Side-chain changes in a minibinder against a dimethyladenosine transferase

The starting design was a 66-residue minibinder against a dimethyladenosine transferase from Actinomycetota. All structures and binding outcomes here were predicted by computer, not measured.

Target sequence: MNSPIRAEIFDTGNPKIKSARIVIDASAERIFSLLTNPQRHMDFDGSKTIQGNFSGPAKLELGSKFGMQMKLGIKYRILNTVVEFEENRRIAWRHLGRWRWRYELRPITPNQTEVTETFDGTTSISQLWLNMRKAYPWTQIAVAKTLVRLKELAESN

Starting design: EDEFEISKEEAEKLAKKMAATNDEIAKRFAGMLEEVKKENKGEKLINIFAQFLIDYLQQLEEEEEQ

The binder's N-terminal loop lay along a target strand, where its Glu3 and Glu5 formed backbone hydrogen bonds with target Leu79 and Arg77. Helix 1 covered target Ile74, and helix 2 met target Trp129 and Met132. Helix 3 crossed a largely hydrophobic surface that included target Leu72, Tyr76, Trp99 and Trp138.

1. Q51F, in helix 3, gave a better predicted binder. The glutamine had only grazed target Ile78, His95 and Leu96, whereas the phenylalanine settled against all three and Gly97. The ring probably filled a mostly nonpolar site that suited an amide poorly. This mutant became the best design so far.

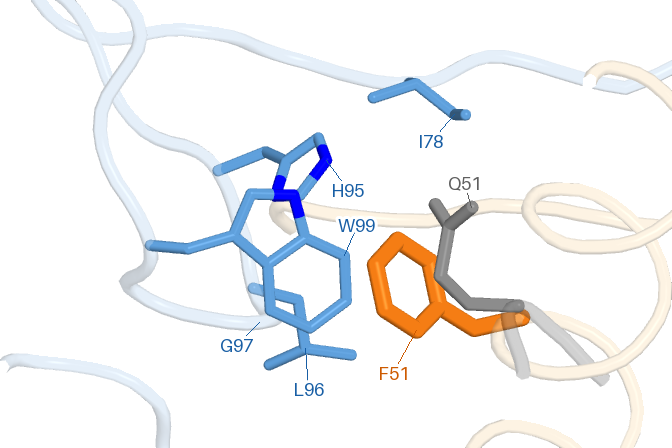
Q51F among target Ile78, His95, Leu96 and Trp99, with the old side chain gray, the new one orange and target residues blue. Only one of the repeated predictions is pictured each time, with dashes for its possible hydrogen bonds; the discussion ignores those that don't recur across predictions.

2. E1Q/D2Y/E3D/I6V, in the N-terminal loop, ranked lower and was dropped. Gln1 lacked the salt bridge that Glu1 had made with target Arg77. Asp3 kept its predecessor's contacts and added a salt bridge to target Lys65, Tyr2 stayed peripheral, and Val6 still met target Tyr76. The lost charge pair may have mattered, but it was not tested alone.

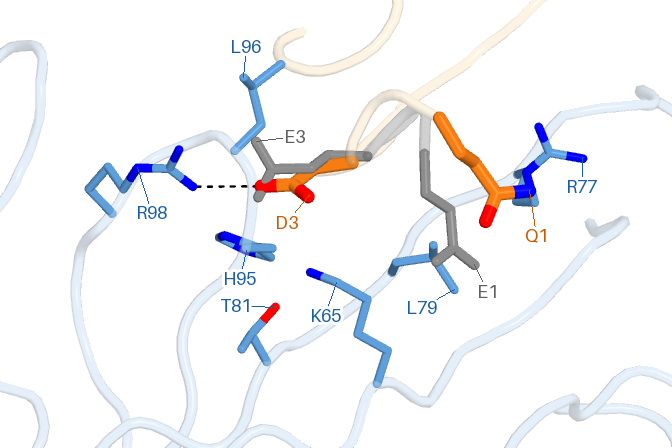
E3D and E1Q beside target Lys65, Arg77, Leu79 and Arg98.

3. E5K/I54V/Y56Q left computed binding about level and was not kept. Loop position 5 held target Arg77 through its backbone, which may explain why a charge reversal was tolerated. In helix 3, Val54 still touched target Tyr76, while Gln56 retained target Trp129 but let go of Arg133.

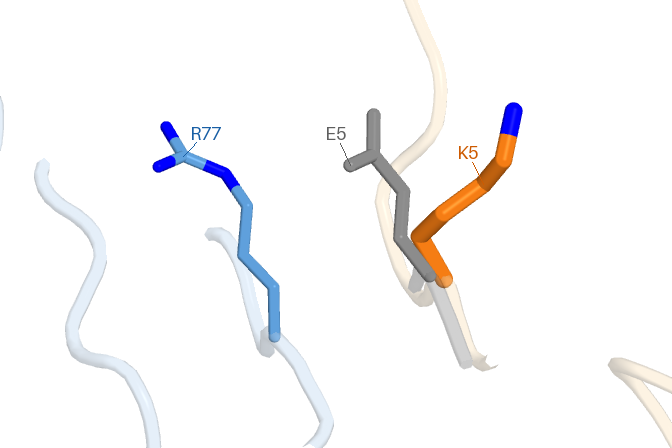
E5K next to target Arg77.

4. D2P/I54T/D55Q/E62D outperformed the best design so far in silico and replaced it. In helix 3, Gln55 stayed against target Trp99 and traded a salt bridge with target Arg133 for a backbone hydrogen bond. Thr54 still met target Tyr76, Asp62 kept the hydrogen bond to target Trp138, and Pro2 remained marginal. Elsewhere, binder Phe51 reached Trp99, and binder Glu1 and Gln59 gained hydrogen bonds to target Ser55 and Lys134, respectively. The benefit may have come from several small adjustments together.

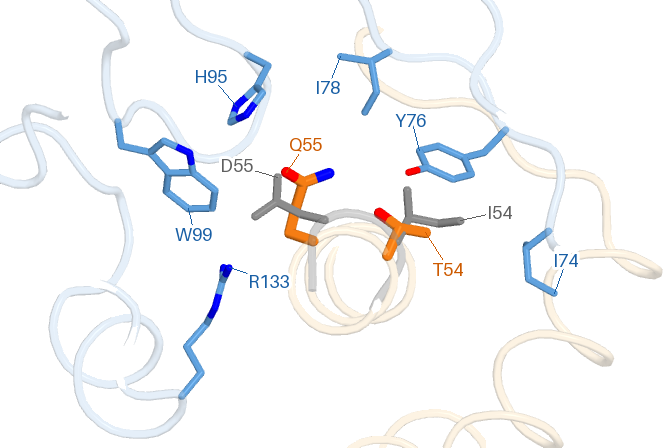
D55Q and I54T with target Tyr76, Trp99 and Arg133.

5. E24P/K44E/F52L ranked about the same and was set aside. Positions 24 and 44, in helices 2 and 3, had no stable contact with the target before or after. Phe52 had rested on target Ile125 and Trp129, and Leu52 rested on Trp99 and Trp129, apparently an even exchange of hydrophobic contacts.

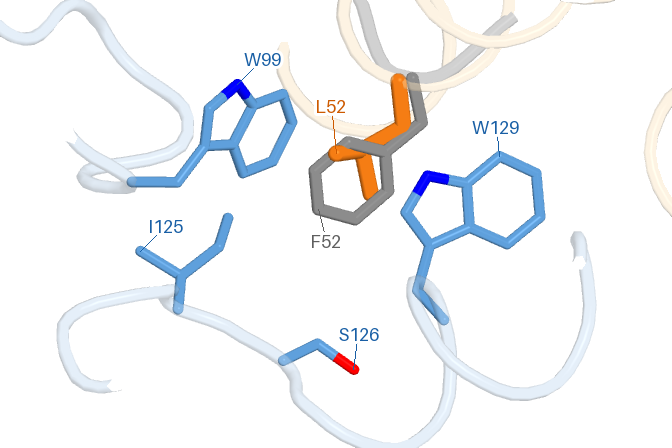
F52L near target Trp99, Ile125 and Trp129.

6. I48M made no appreciable difference to predicted binding, so Ile48 stayed. The longer methionine reached from helix 3 to target Leu96 and Ile125, where isoleucine had by now lost steady contact. An added contact thus did not guarantee a gain.

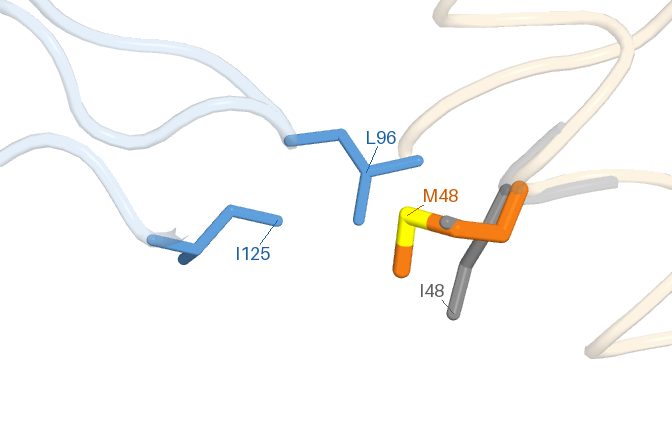
I48M with target Leu96 and Ile125.

7. G42S/F52L/Q58I was predicted to improve binding, and all three mutations were carried forward. In helix 3, Gln58 had merely brushed target Thr49 and Leu72, but Ile58 lodged against Leu72 and Trp138. Leu52 again met target Trp99 and Trp129, and loop residue Ser42 lay outside the interface. A nonpolar side chain at position 58 was the likeliest cause, since F52L had appeared in a neutral mutant, although Q58I was never isolated.

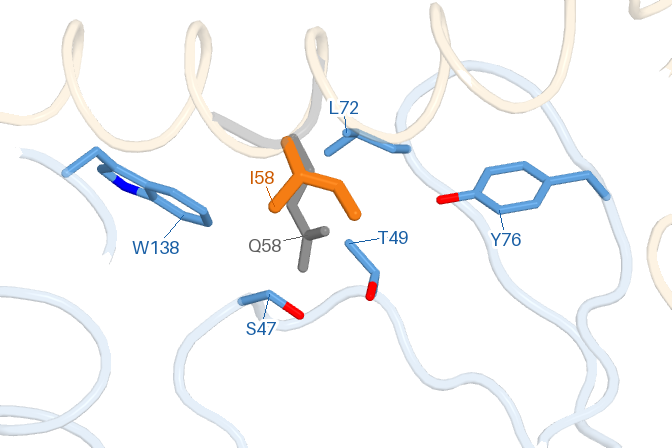
Q58I among target Thr49, Leu72 and Trp138.

8. F29E/L53H/L57K was a far poorer predicted binder and was discarded. Phe29 in helix 2 had leaned on target Trp129. In helix 3, Leu53 had skimmed the same tryptophan and Leu57 had covered target Leu72. The mutant could not be placed reliably on the target, so its contacts were unknown. Polar or charged groups at these hydrophobic positions may have disrupted the interface, the binder's own fold, or both.

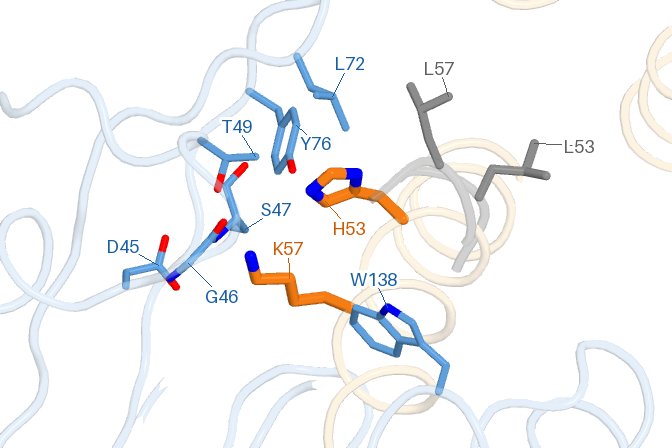
L53H and L57K, laid onto the earlier design's pose, near target Thr49, Leu72, Tyr76 and Trp138.

9. With E61K, computed binding hardly moved, and Glu61 was retained. Both side chains lay against target Leu72 from late in helix 3, which suggested that the contact used their aliphatic stems regardless of charge.

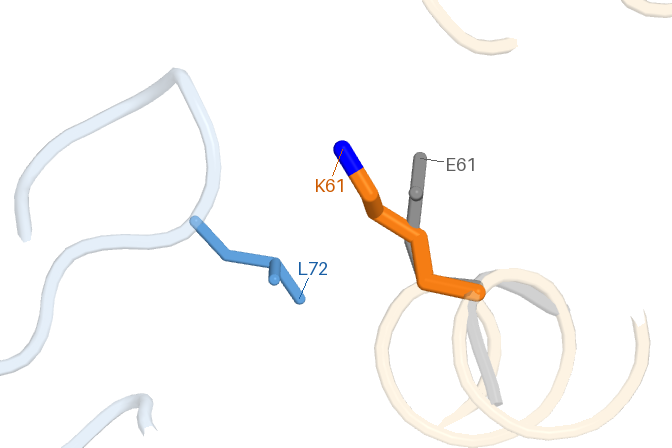
E61K beside target Leu72.

10. I6S/K13A/L57F/Q59T ranked far lower and was rejected. Binder Ile6, Lys13 and Leu57 had contacted target Tyr76, Ile74 and Leu72, respectively. Gln59 in helix 3 had hydrogen-bonded to target Arg133 and Lys134, a reach that threonine probably could not match. No dependable bound structure emerged, so the cause could not be traced to any one mutation.

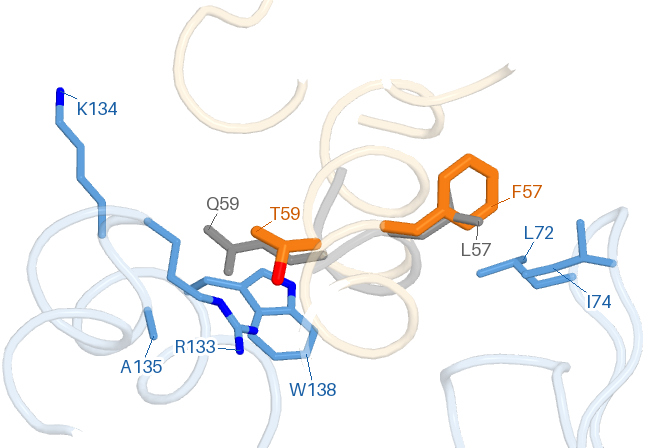
Q59T and L57F, laid onto the earlier design's pose, with target Leu72, Arg133, Lys134 and Trp138.

11. E5D/E10R/E61F/E63Y sent computed binding down sharply and was not kept. Glu10 in helix 1 had hydrogen-bonded to the backbone of target Lys75. Arg10 lost that bond and brought a positive charge close to the lysine. Asp5 preserved the backbone pairing, while Phe61 and Tyr63 met target Leu72 and Trp138, respectively. Repulsion was a plausible cause, though binder Gln59 also lost a hydrogen bond to target Arg133.

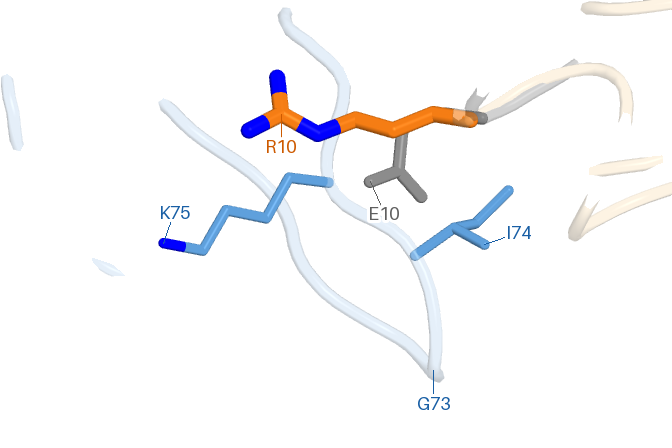
E10R with target Gly73, Ile74 and Lys75.

12. I25L/E35S/I48M performed about equally in silico and was not adopted. In helix 2, Leu25 kept target Met132 and exchanged Trp129 for Arg133, while position 35 remained off the interface. Met48 again reached target Leu96 and Ile125, but binder Leu52 lost target Trp99. These conservative hydrophobic swaps seemed only to redistribute contacts.

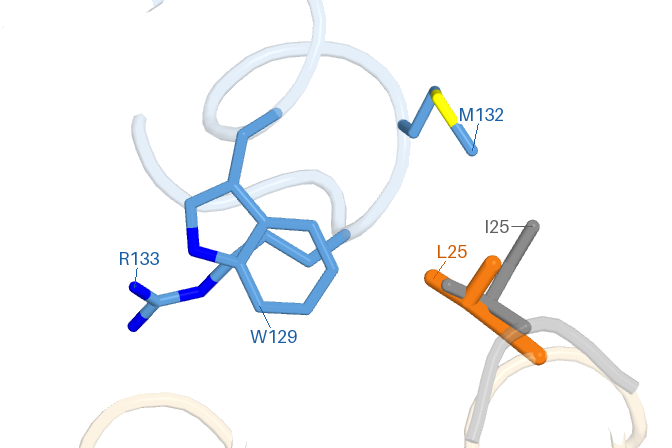
I25L near target Trp129, Met132 and Arg133.

13. K13E/F29M/L52H was roughly neutral for predicted binding and was passed over. Glu13 still touched target Ile74, Met29 held target Trp129 and added Arg133, and His52 met the same tryptophans as leucine. New contacts from binder Met32 and Phe49 to Trp129 may have offset hydrogen bonds lost by binder Gln55 and Gln59.

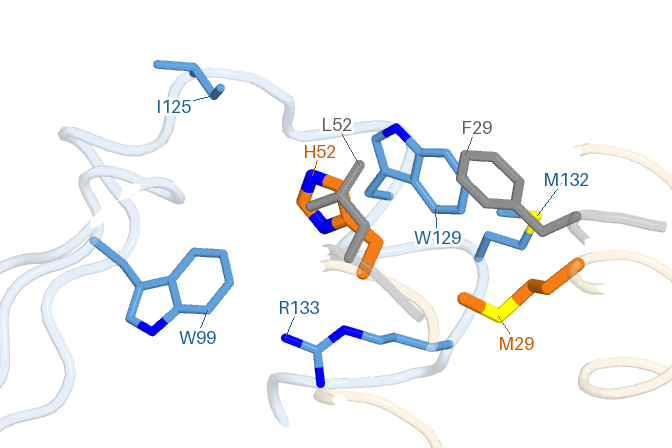
L52H and F29M among target Trp99, Trp129 and Arg133.

14. L52I/T54Y/Q59V/D62V, all in helix 3, was predicted to impair binding severely and was dropped. Val59 could not reproduce the glutamine's hydrogen bonds, and Val62 gave up both the hydrogen bond to target Trp138 and a salt bridge to target Lys145. Ile52 left the tryptophans for target Leu128. Although the bulky Tyr54 gained a hydrogen bond to target Tyr76, the binder shifted and its Phe51 lost target Ile78. Lost polar anchors and crowding may both have contributed.

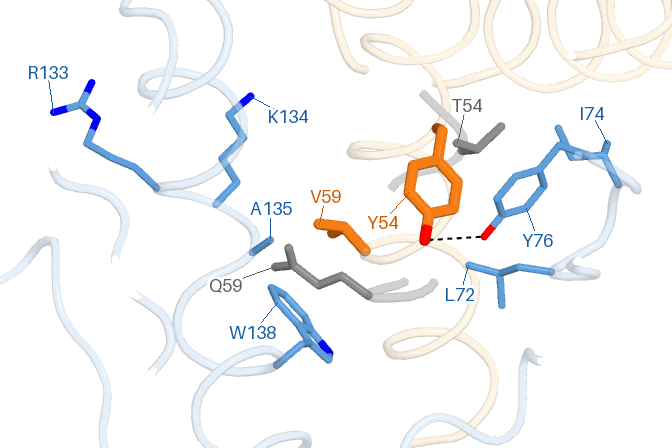
Q59V and T54Y with target Leu72, Tyr76, Arg133, Lys134 and Trp138.

15. T21F/T54V/Y56Q underperformed in silico and was set aside. Loop position 21 made no lasting target contact, and Val54 and Gln56 kept their predecessors' partners. Binder Phe29 and Leu52, however, lost target Trp129 and Trp99, respectively. Val54 and Gln56 had been tolerated in mutant 3, so contacts at the mutated positions did not explain the decline.

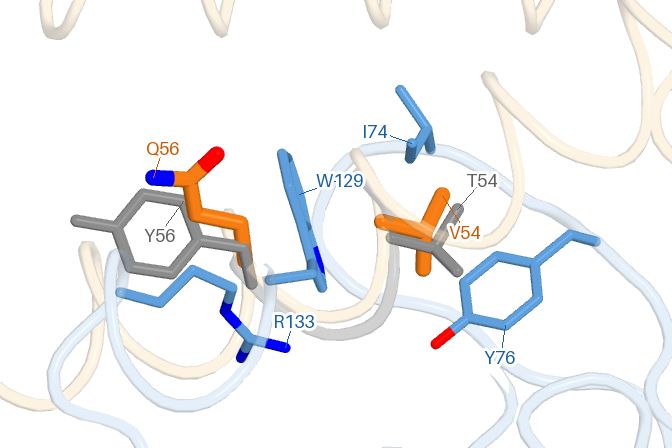
Y56Q and T54V beside target Tyr76, Trp129 and Arg133.

16. Y56F ranked level with the best design so far and was not kept. Phenylalanine lay against target Trp129 and Arg133 as tyrosine had, suggesting that the hydroxyl added little at this helix 3 position.

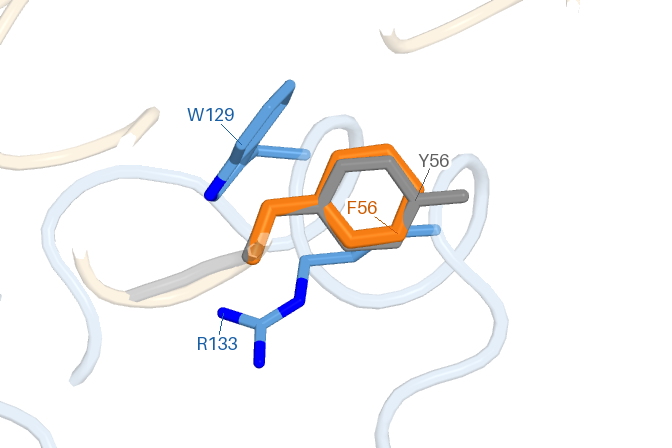
Y56F with target Trp129 and Arg133.

The best design overall was mutant 7, a far better predicted binder than the start. It carried D2P/G42S/Q51F/F52L/I54T/D55Q/Q58I/E62D.

Final design: EPEFEISKEEAEKLAKKMAATNDEIAKRFAGMLEEVKKENKSEKLINIFAFLLTQYLIQLEDEEEQ

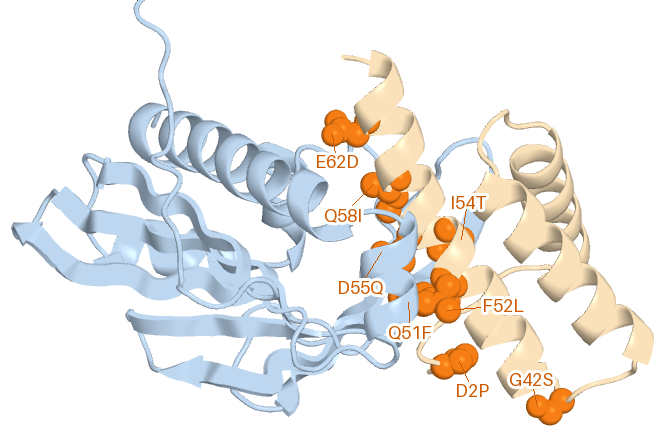
The whole final complex, with the target pale blue, the binder pale orange and side chains that differ from the start as orange spheres.

The predictions favored a hydrophobic face on helix 3. The clearest case was an aromatic ring at binder position 51, against target Ile78, His95 and Leu96. Grouped mutations also supported a nonpolar residue at 58, against target Leu72 and Trp138. Polar anchors flanked this face: a glutamine at 59 for target Arg133 and Lys134, and an aspartate at 62 for target Trp138 and Lys145. The favored designs also kept the N-terminal backbone pairing, with acidic residues at binder positions 1 and 10 near target Arg77 and Lys75.

Binder positions 48, 56 and 61 tolerated methionine, phenylalanine and lysine, respectively, and position 52 accepted phenylalanine, leucine or histidine. The changes to avoid, all inferred from combined mutations, were a positive charge at 10, charged or polar groups across 29, 53 and 57, short branched residues at 59, valine at 62 and a bulky ring at 54.